Researcher: The target is a response regulator transcription factor from Actinomycetes, possibly one domain of it: MGAGRRVIDPELAMSAWEIGDNPLTRREVEVLGLVAAGAETGQIATATNLSVGTVRNYLTTIVNKLGARNRIDALRTARENGWL

The starting antibody Fv, numbered sequentially along each chain, is: VH: QVQLVQSGGEVKKPGASVKVSCKASGYTFTSHAISWVRQAPGQGLEWMGWINPRNGNTNYEQKFQGRVTMTTDTSTGTAYMELRSLTSDDTAVYYCARGGQVGRYILFGYGMDVWGQGTTVTVSS VL: DIQLTQSPDSLAVSLGERATINCKSSQSRDDSSRGRPIIAWYQQKPGQPPKLLIYWLVLRASGVPDRFSGSGSGTDFTLTISSLQAEDVAVYYCQQLYDDIITFGGGTKVDIK

Here is the predicted structure of the unmutated complex.
């Protein structure tokens, strides 16, 4: 499976099923991956070609989806579950 | 500590095949994709393809479709690249490189952070 | 057809001065429906494998000095060495990931003037 695809690939969906449900979308995984690399919000915005406001929305969504207290807690949760 | 160690250089005749190995150590082998990149003498870098060791899926650059096979042996942590029907244009240094963090999606944004030492393949008659 | 054009082919810069290397993608980073170019930069010295400098457009790899930075938007990307040092003499490559394809630029040889 190649990185960067937007279309749901049946094989990708089967792979996700085999390793358990991952609540994060591809874009959310990219944003969280940049958090894991130590990127600040402005760097994330530049790296993803998004506005700072959009990045903040992604981070809020990620934190809420994972039931986390903050982005560091979200990162830990995703790593522990193999979502990242 | 993270290392990719490649098999030794090879001299081949046109029409033969070559299979280069890349032994990974220092990390969980299935956590990252492996790319193969070659460099002809005096030339730039040319991406050949990648393999996802978790499921065996590959993505080959169109130029190499039909001539290249990439495989892995997860029990030994080793990736392989076989290139068939060699010509003198295939004379190059062949690198394996770790890149693309494997999860639900492969994240190539991290780049190729660890490279093997390279394997020189010389194709001459 | 995804192309990554790197310029200049070679560059001579005085010690301590700024070096600028450009990379141009045939695909726009703004096309969210087809994915986005993800840019990395590599340094290669003779007889050595490439070394990752910059990934995800703007992030420095571990151990890479602060004088290296990446920038860009749309189709145009730049590696900047703010104060060239003797050990920076090398060939530099940009790399793009777009639509599951990895493409390298042609390389830029950097020398001291």
């Amino acid at each position: 499976m190649g990185a960067g695809r937007r279309v749901i690939d049946p094989e990708l969906a089967m792979s996700a099923w085999e390793i358990g449900d991952n609540p994060l979308t591809r874009r959310e995984v990219e944003v969280l991956g940049l958090v894991a690399a130590g990127a600040e919000t402005g760097q994330i915005a530049t790296a993803t070609n998004l506005s700072v406001g959009t990045v903040r929305n992604y981070l809020t969504t990620i934190v809420n989806k994972l039931g986390a207290r903050n982005r560091i807690d979200a990162l830990r949760t995703a790593r522990e579950n193999g979502w990242l | 500590q993270v290392q990719l160690v490649q098999s030794g250089g090879e001299v081949k005749k046109p029409g033969a095949s070559v299979k280069v190995s890349c032994k990974a150590s220092g990390y969980t082998f299935t956590s990252h994709a492996i790319s193969w990149v070659r460099q002809a003498p005096g030339q730039g870098l040319e991406w050949m393809g990648w393999i996802n060791p978790r499921n065996g899926n590959t993505n080959y650059e169109q130029k190499f479709q039909g001539r290249v096979t990439m495989t892995t042996d997860t029990s030994t942590g080793t990736a392989y690249m076989e290139l068939r029907s060699l010509t003198s244009d295939d004379t190059a240094v062949y690198y394996c490189a770790r890149g693309g963090q494997v999860g639900r999606y492969i994240l190539f944004g991290y780049g190729m952070d660890v490279w093997g030492q390279g394997t020189t393949v010389t194709v001459s008659s | 057809d995804i192309q990554l054009t790197q310029s200049p082919d070679s560059l001579a810069v005085s010690l301590g001065e700024r070096a600028t290397i450009n990379c141009k993608s045939s695909q726009s980073r703004d096309d969210s429906s087809r994915g986005r170019p993800i840019i990395a930069w590599y340094q290669q010295k003779p007889g050595q494998p490439p070394k990752l400098l910059i990934y995800w457009l703007v992030l420095r790899a571990s151990g890479v000095p602060d004088r290296f930075s990446g920038s860009g938007s749309g189709t145009d990307f730049t590696l900047t060495i703010s104060s060239l040092q003797a050990e920076d003499v090398a060939v530099y490559y940009c790399q793009q990931l777009y639509d599951d394809i990895i493409t390298f630029g042609g390389g830029t040889k950097v020398d001291i003037k």

Modeller: Every structure and effect here is predicted, and none comes from measurement.

Researcher: Does heavy R104→Y + heavy L107→W + light D100→G make the association less stable?

Modeller: No, predicted stability is about the same, so the parent sequence stays. In CDR-H3, Y104 keeps target N22 and adds target W83 and a backbone hydrogen bond with L84, while W107 covers target V29 and E30 as leucine does. Light position 100 only grazes the target either way. The pose shifts and light W56 loses target E30, perhaps offsetting the gains.

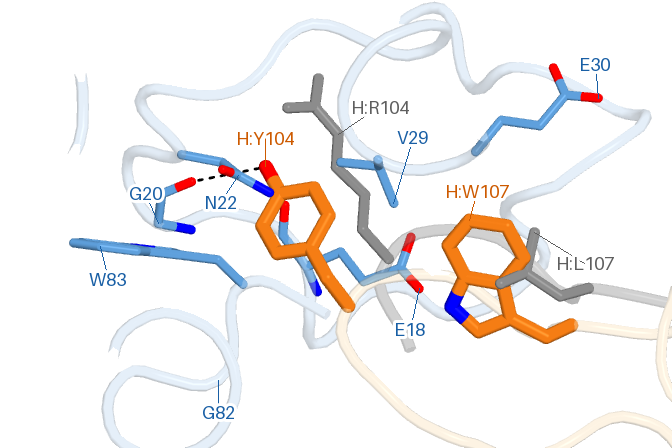
Heavy R104→Y and L107→W, with old side chains gray, new ones orange, and target residues including N22, V29, E30 and W83 blue. Dashes in these pictures mark polar contacts in a single prediction; only those that persist from model to model count as bonds in the text.

Researcher: Does heavy R104→D + heavy I106→T + light Y55→P push affinity up or down?

Modeller: Down, as predicted, with no reliable pose. In the parent sequence, heavy R104 touches target N22, heavy I106 has no steady contact, and light Y55 rests on target A37. Proline might distort the framework beside CDR-L2, but the replacements cannot be separated.

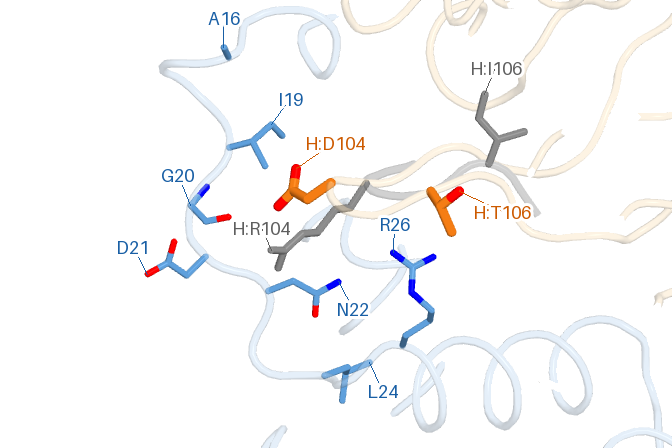
Heavy R104→D and I106→T, with target D21, N22 and R26.

Researcher: What is your best estimate: does light R29→L strengthen, weaken or preserve binding?

Modeller: Weakens, by this estimate. This CDR-L1 arginine has no steady target partner and the variant cannot be placed confidently, so contacts do not explain the loss.

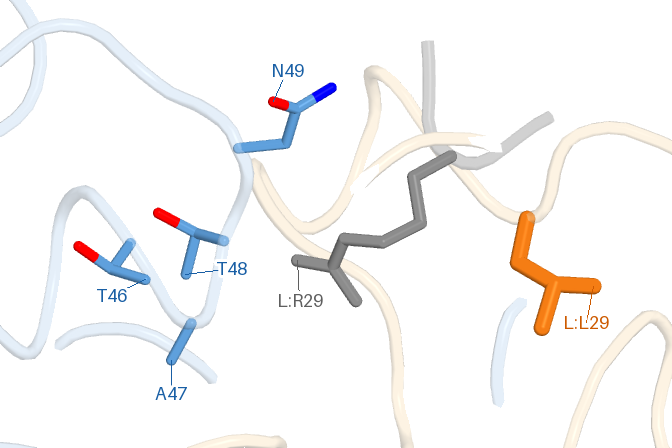
Light R29→L laid onto the parent pose, with target T46, A47, T48 and N49.

Researcher: Does light R36→L + light Y55→A + light V58→I destabilize the complex?

Modeller: Yes, the modelled association becomes less stable, and its geometry uncertain. Beforehand, light R36 hydrogen-bonds to the backbone of target T48, light Y55 meets target A37, and light V58 meets target Q43 and T46. Disturbing any of these could be responsible.

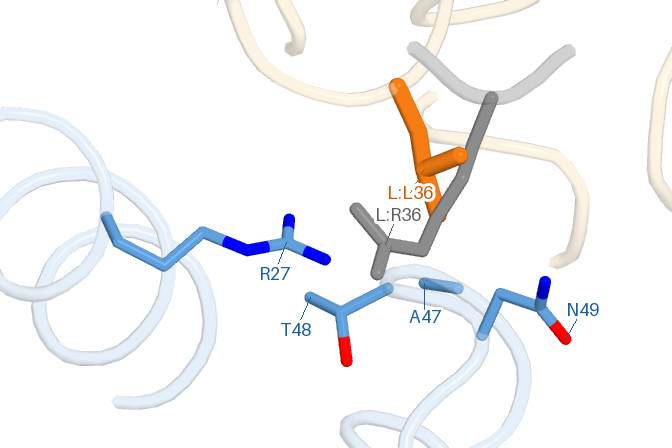
Light R36→L, with target R27, A47, T48 and N49.

Researcher: I'd welcome your opinion on whether heavy T30→A + heavy R104→N + light R36→Y pushes affinity up or down.

Modeller: Up, by a large predicted margin, and this becomes the parent sequence. Light R36, in CDR-L1, holds a positive charge near target R27. Tyrosine removes that repulsion, hydrogen-bonds to target R27 and E30, and lies against R27, T48 and N49. The pose shifts, with heavy Y105 and I106 gaining hydrogen bonds to target R26, and heavy Y110 to the backbone of target L34. Heavy N104 keeps target N22, and heavy position 30 still has no steady contact. The tyrosine is a plausible contributor, though it is not tested alone.

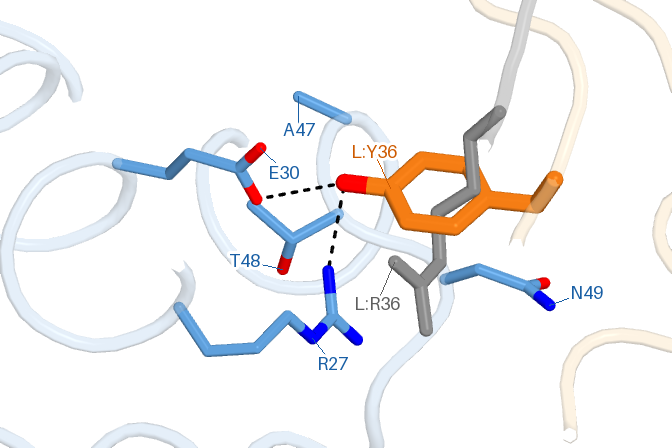
Light R36→Y, with target R27, E30, T48 and N49.

Researcher: Would light L59→Q strengthen, weaken or preserve binding?

Modeller: Weaken it greatly, by this estimate, leaving no dependable pose. This CDR-L2 leucine sits against target A39 and Q43. A polar amide probably replaces that nonpolar packing poorly.

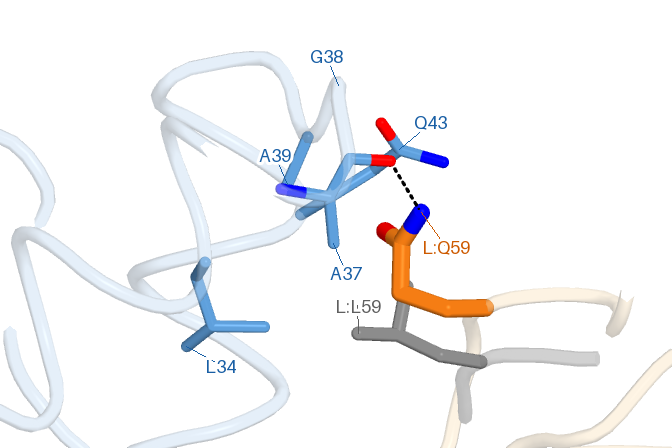
Light L59→Q, with target A37, A39 and Q43.

Researcher: Does heavy R54→V + light S32→Y + light V58→T make the association less stable?

Modeller: Yes, far less stable in the prediction, with no clear placement. In the parent sequence, heavy R54 touches target A16, light S32 grazes target N49, and light V58 rests on target T46. Lost reach, added bulk or added polarity, respectively, could each matter.

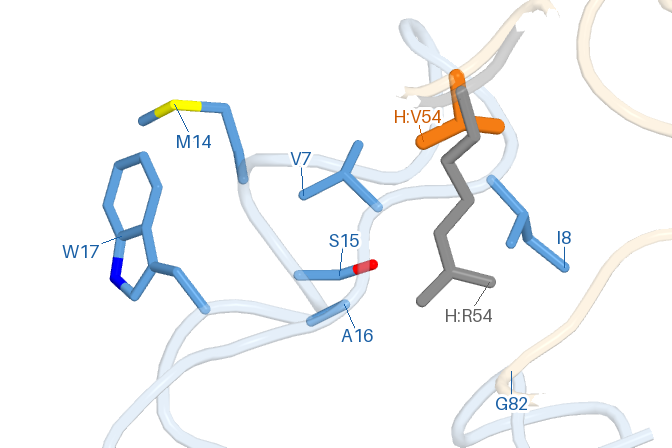
Heavy R54→V, with target S15, A16 and W17.

Researcher: Which way does heavy R54→I + heavy Y105→L + heavy L107→F move affinity?

Modeller: Down, in the model. Heavy I54 loses target A16. Heavy L105 still touches target R26 and V29, but gives up target T25 and the hydrogen bond to the R26 backbone. Although heavy F107 adds target E30, the pose shifts and heavy N104, I106 and Y110 all lose contacts, suggesting that CDR-H3 fits less well overall.

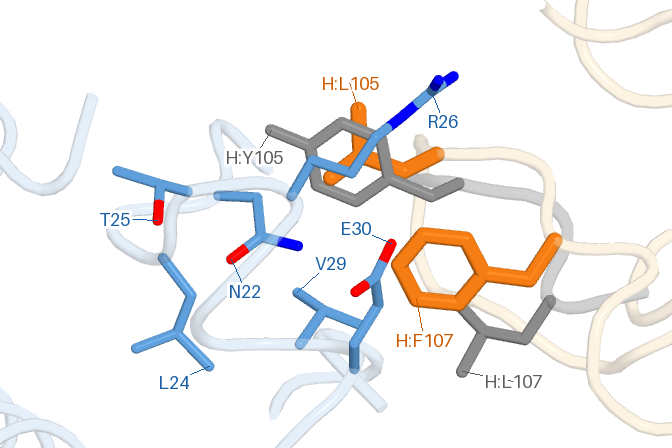
Heavy Y105→L and L107→F, with target T25, R26, V29 and E30.

Researcher: What is your estimate for binding with light L57→Y?

Modeller: Much weaker, as computed. The leucine only brushes target T46, so lost contact explains little. A larger ring may not fit this part of CDR-L2, but there is no trustworthy pose to confirm that.

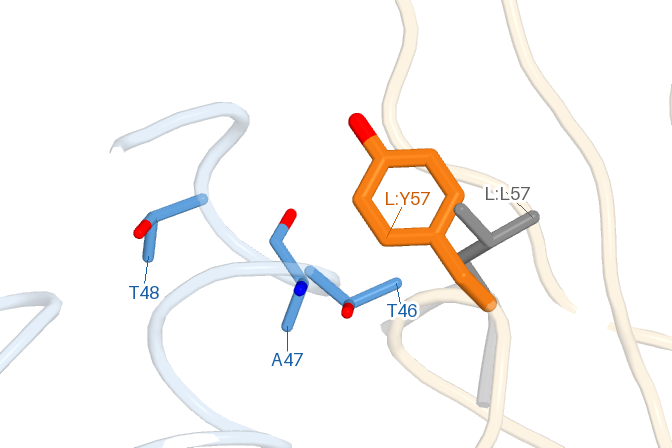
Light L57→Y laid onto the parent pose, with target T46, A47 and T48.

Researcher: Is the complex less stable with light L59→Y?

Modeller: Yes, predicted stability falls sharply and the pose is unresolved. With both glutamine and tyrosine faring badly, the patch at target A39 and Q43 seems to prefer a modestly sized aliphatic side chain.

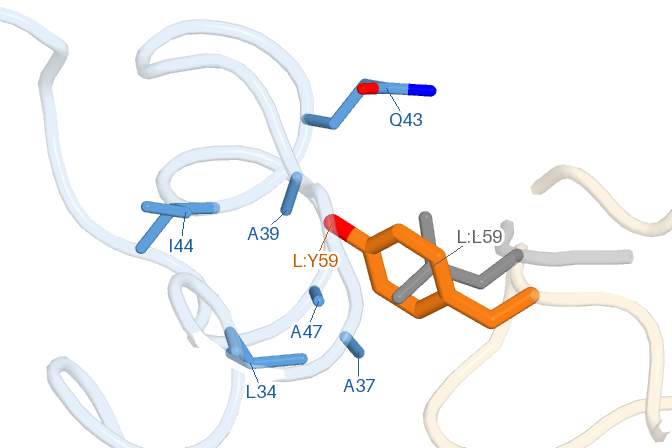
Light L59→Y, with target L34, A39 and Q43.

Researcher: Does heavy Y105→A send affinity up or down?

Modeller: Down, by prediction. Tyrosine spans target T25, R26 and V29 and hydrogen-bonds to the R26 backbone. Alanine holds none of these, and the binder sits differently, suggesting that the ring anchors CDR-H3.

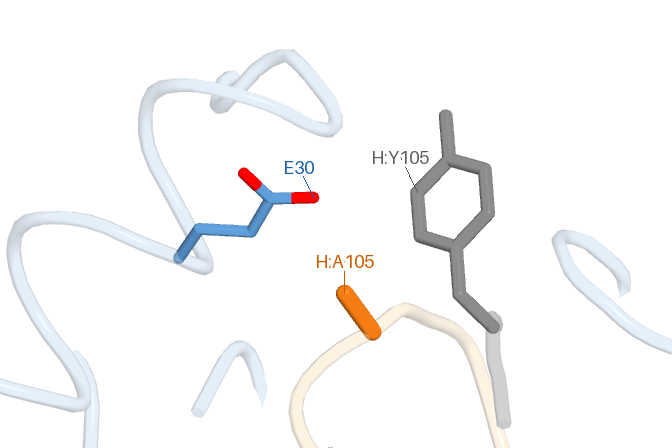
Heavy Y105→A, with the old binder laid onto the new pose and target E30 drawn.

Researcher: Could you estimate whether light L97→I strengthens, weakens or preserves binding?

Modeller: Strengthens, by this estimate, and it joins the parent sequence. Neither side chain at this CDR-L3 position steadily touches the target. Elsewhere, heavy L107 gains target E30 while heavy Y105 loses its bond to the target R26 backbone. The benefit may be indirect, through loop packing.

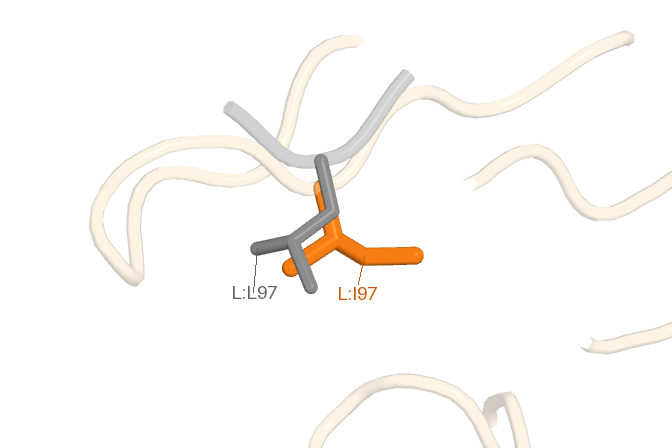
Light L97→I, with no target residue close enough to draw.

Researcher: Does heavy Y105→W + heavy Y110→K + light Y36→F destabilize the association?

Modeller: Yes, severely in the model, and no convincing pose emerges. Each parent tyrosine forms hydrogen bonds: heavy Y105 to the target backbone at L24, heavy Y110 to it at G33 and L34, and light Y36 to target R27 and E30. Losing their hydroxyls may be costly, though size and charge change too.

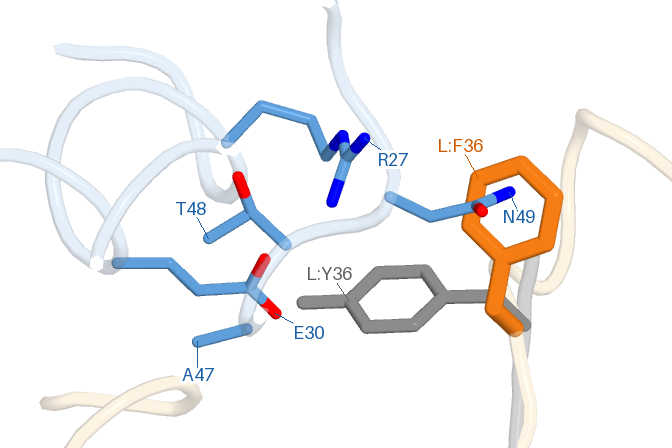
Light Y36→F laid onto the parent pose, with target R27, E30 and T48.

Researcher: In your opinion, does heavy N104→I + light W56→F raise or lower affinity?

Modeller: It lowers predicted affinity. Heavy I104 keeps target N22, adds W83, and forms backbone hydrogen bonds with target G82 and W83, while heavy Y110 gains packing against target L34. Light F56 retains target L34 and A47 but loses E30. The smaller ring may cost more than those gains repay, although neither replacement is isolated.

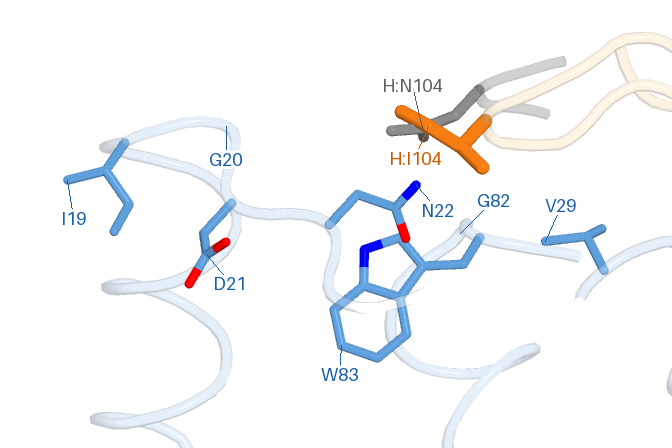
Heavy N104→I, with target N22, G82 and W83.

Researcher: Does light V58→N strengthen, weaken or preserve binding?

Modeller: Weakens, by this estimate. Valine sits against target T46, whereas asparagine only skims target Q43, T46 and A47. Light L57 picks up target T46, apparently too little to replace valine's compact nonpolar contact.

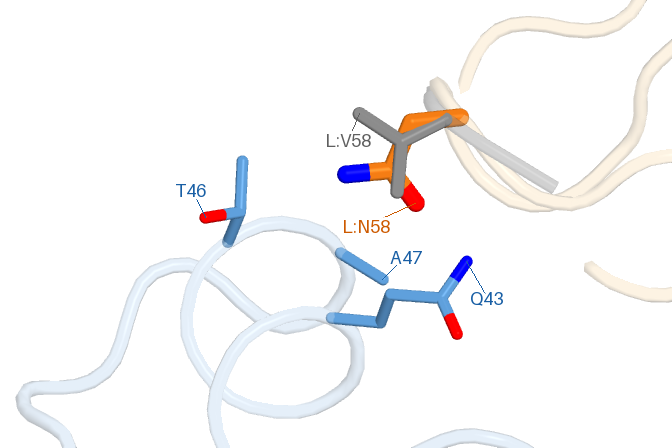
Light V58→N, with target Q43, T46 and A47.

Researcher: Does heavy R54→Y + light R29→L make the association less stable?

Modeller: No, the predicted association becomes more stable, and both replacements are kept. Heavy position 54, in CDR-H2, has no steady contact before or after. Light L29 gives up arginine's hydrogen bonds with target T46, A47 and N49. As the pose shifts, light Y36 trades target N49 for A47, light W56 gains target G33, light L57 gains target T46, and light L59 loses target Q43. This repacking may help, but light R29→L alone is unfavorable in the starting design, so its effect may depend on the other replacements.

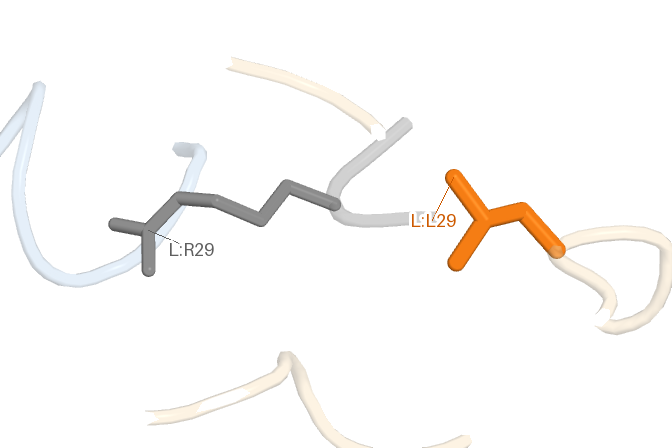
Light R29→L, with the old binder laid onto the new pose and no target residue close enough to draw.

Researcher: Which design is best overall?

Modeller: That last variant, predicted to bind far better than the start. It carries heavy T30→A + R54→Y + R104→N and light R29→L + R36→Y + L97→I: VH: QVQLVQSGGEVKKPGASVKVSCKASGYTFASHAISWVRQAPGQGLEWMGWINPYNGNTNYEQKFQGRVTMTTDTSTGTAYMELRSLTSDDTAVYYCARGGQVGNYILFGYGMDVWGQGTTVTVSS VL: DIQLTQSPDSLAVSLGERATINCKSSQSLDDSSRGYPIIAWYQQKPGQPPKLLIYWLVLRASGVPDRFSGSGSGTDFTLTISSLQAEDVAVYYCQQIYDDIITFGGGTKVDIK

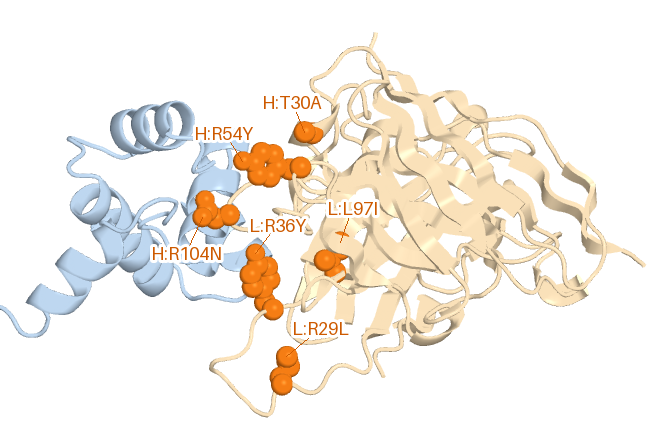
The whole final complex, target pale blue and binder pale orange, with side chains that differ from the start as orange spheres.

Researcher: What does this target want from a binder?

Modeller: The predictions favor aromatic and aliphatic side chains against its largely helical surface. Tyrosine, offering both packing and hydrogen bonding, suits light 36 beside target R27 and E30, heavy 105 across target T25, R26 and V29, and heavy 110 at target G33. CDR-L2 favors a broad W56 over target E30, G33, L34 and A47, then aliphatic L57, V58 and L59 along target A39 to A47. Heavy L107 covers target V29 and E30, and heavy 104 reaches target N22 with varied side chains. Light D100 forms a salt bridge with target R26 in the final pose, though its value there is untested.

The predictions argue against shrinking heavy Y105, polar residues at light 58 or 59, tyrosine at light 57 or 59 and, less certainly, positive charge beside target R27.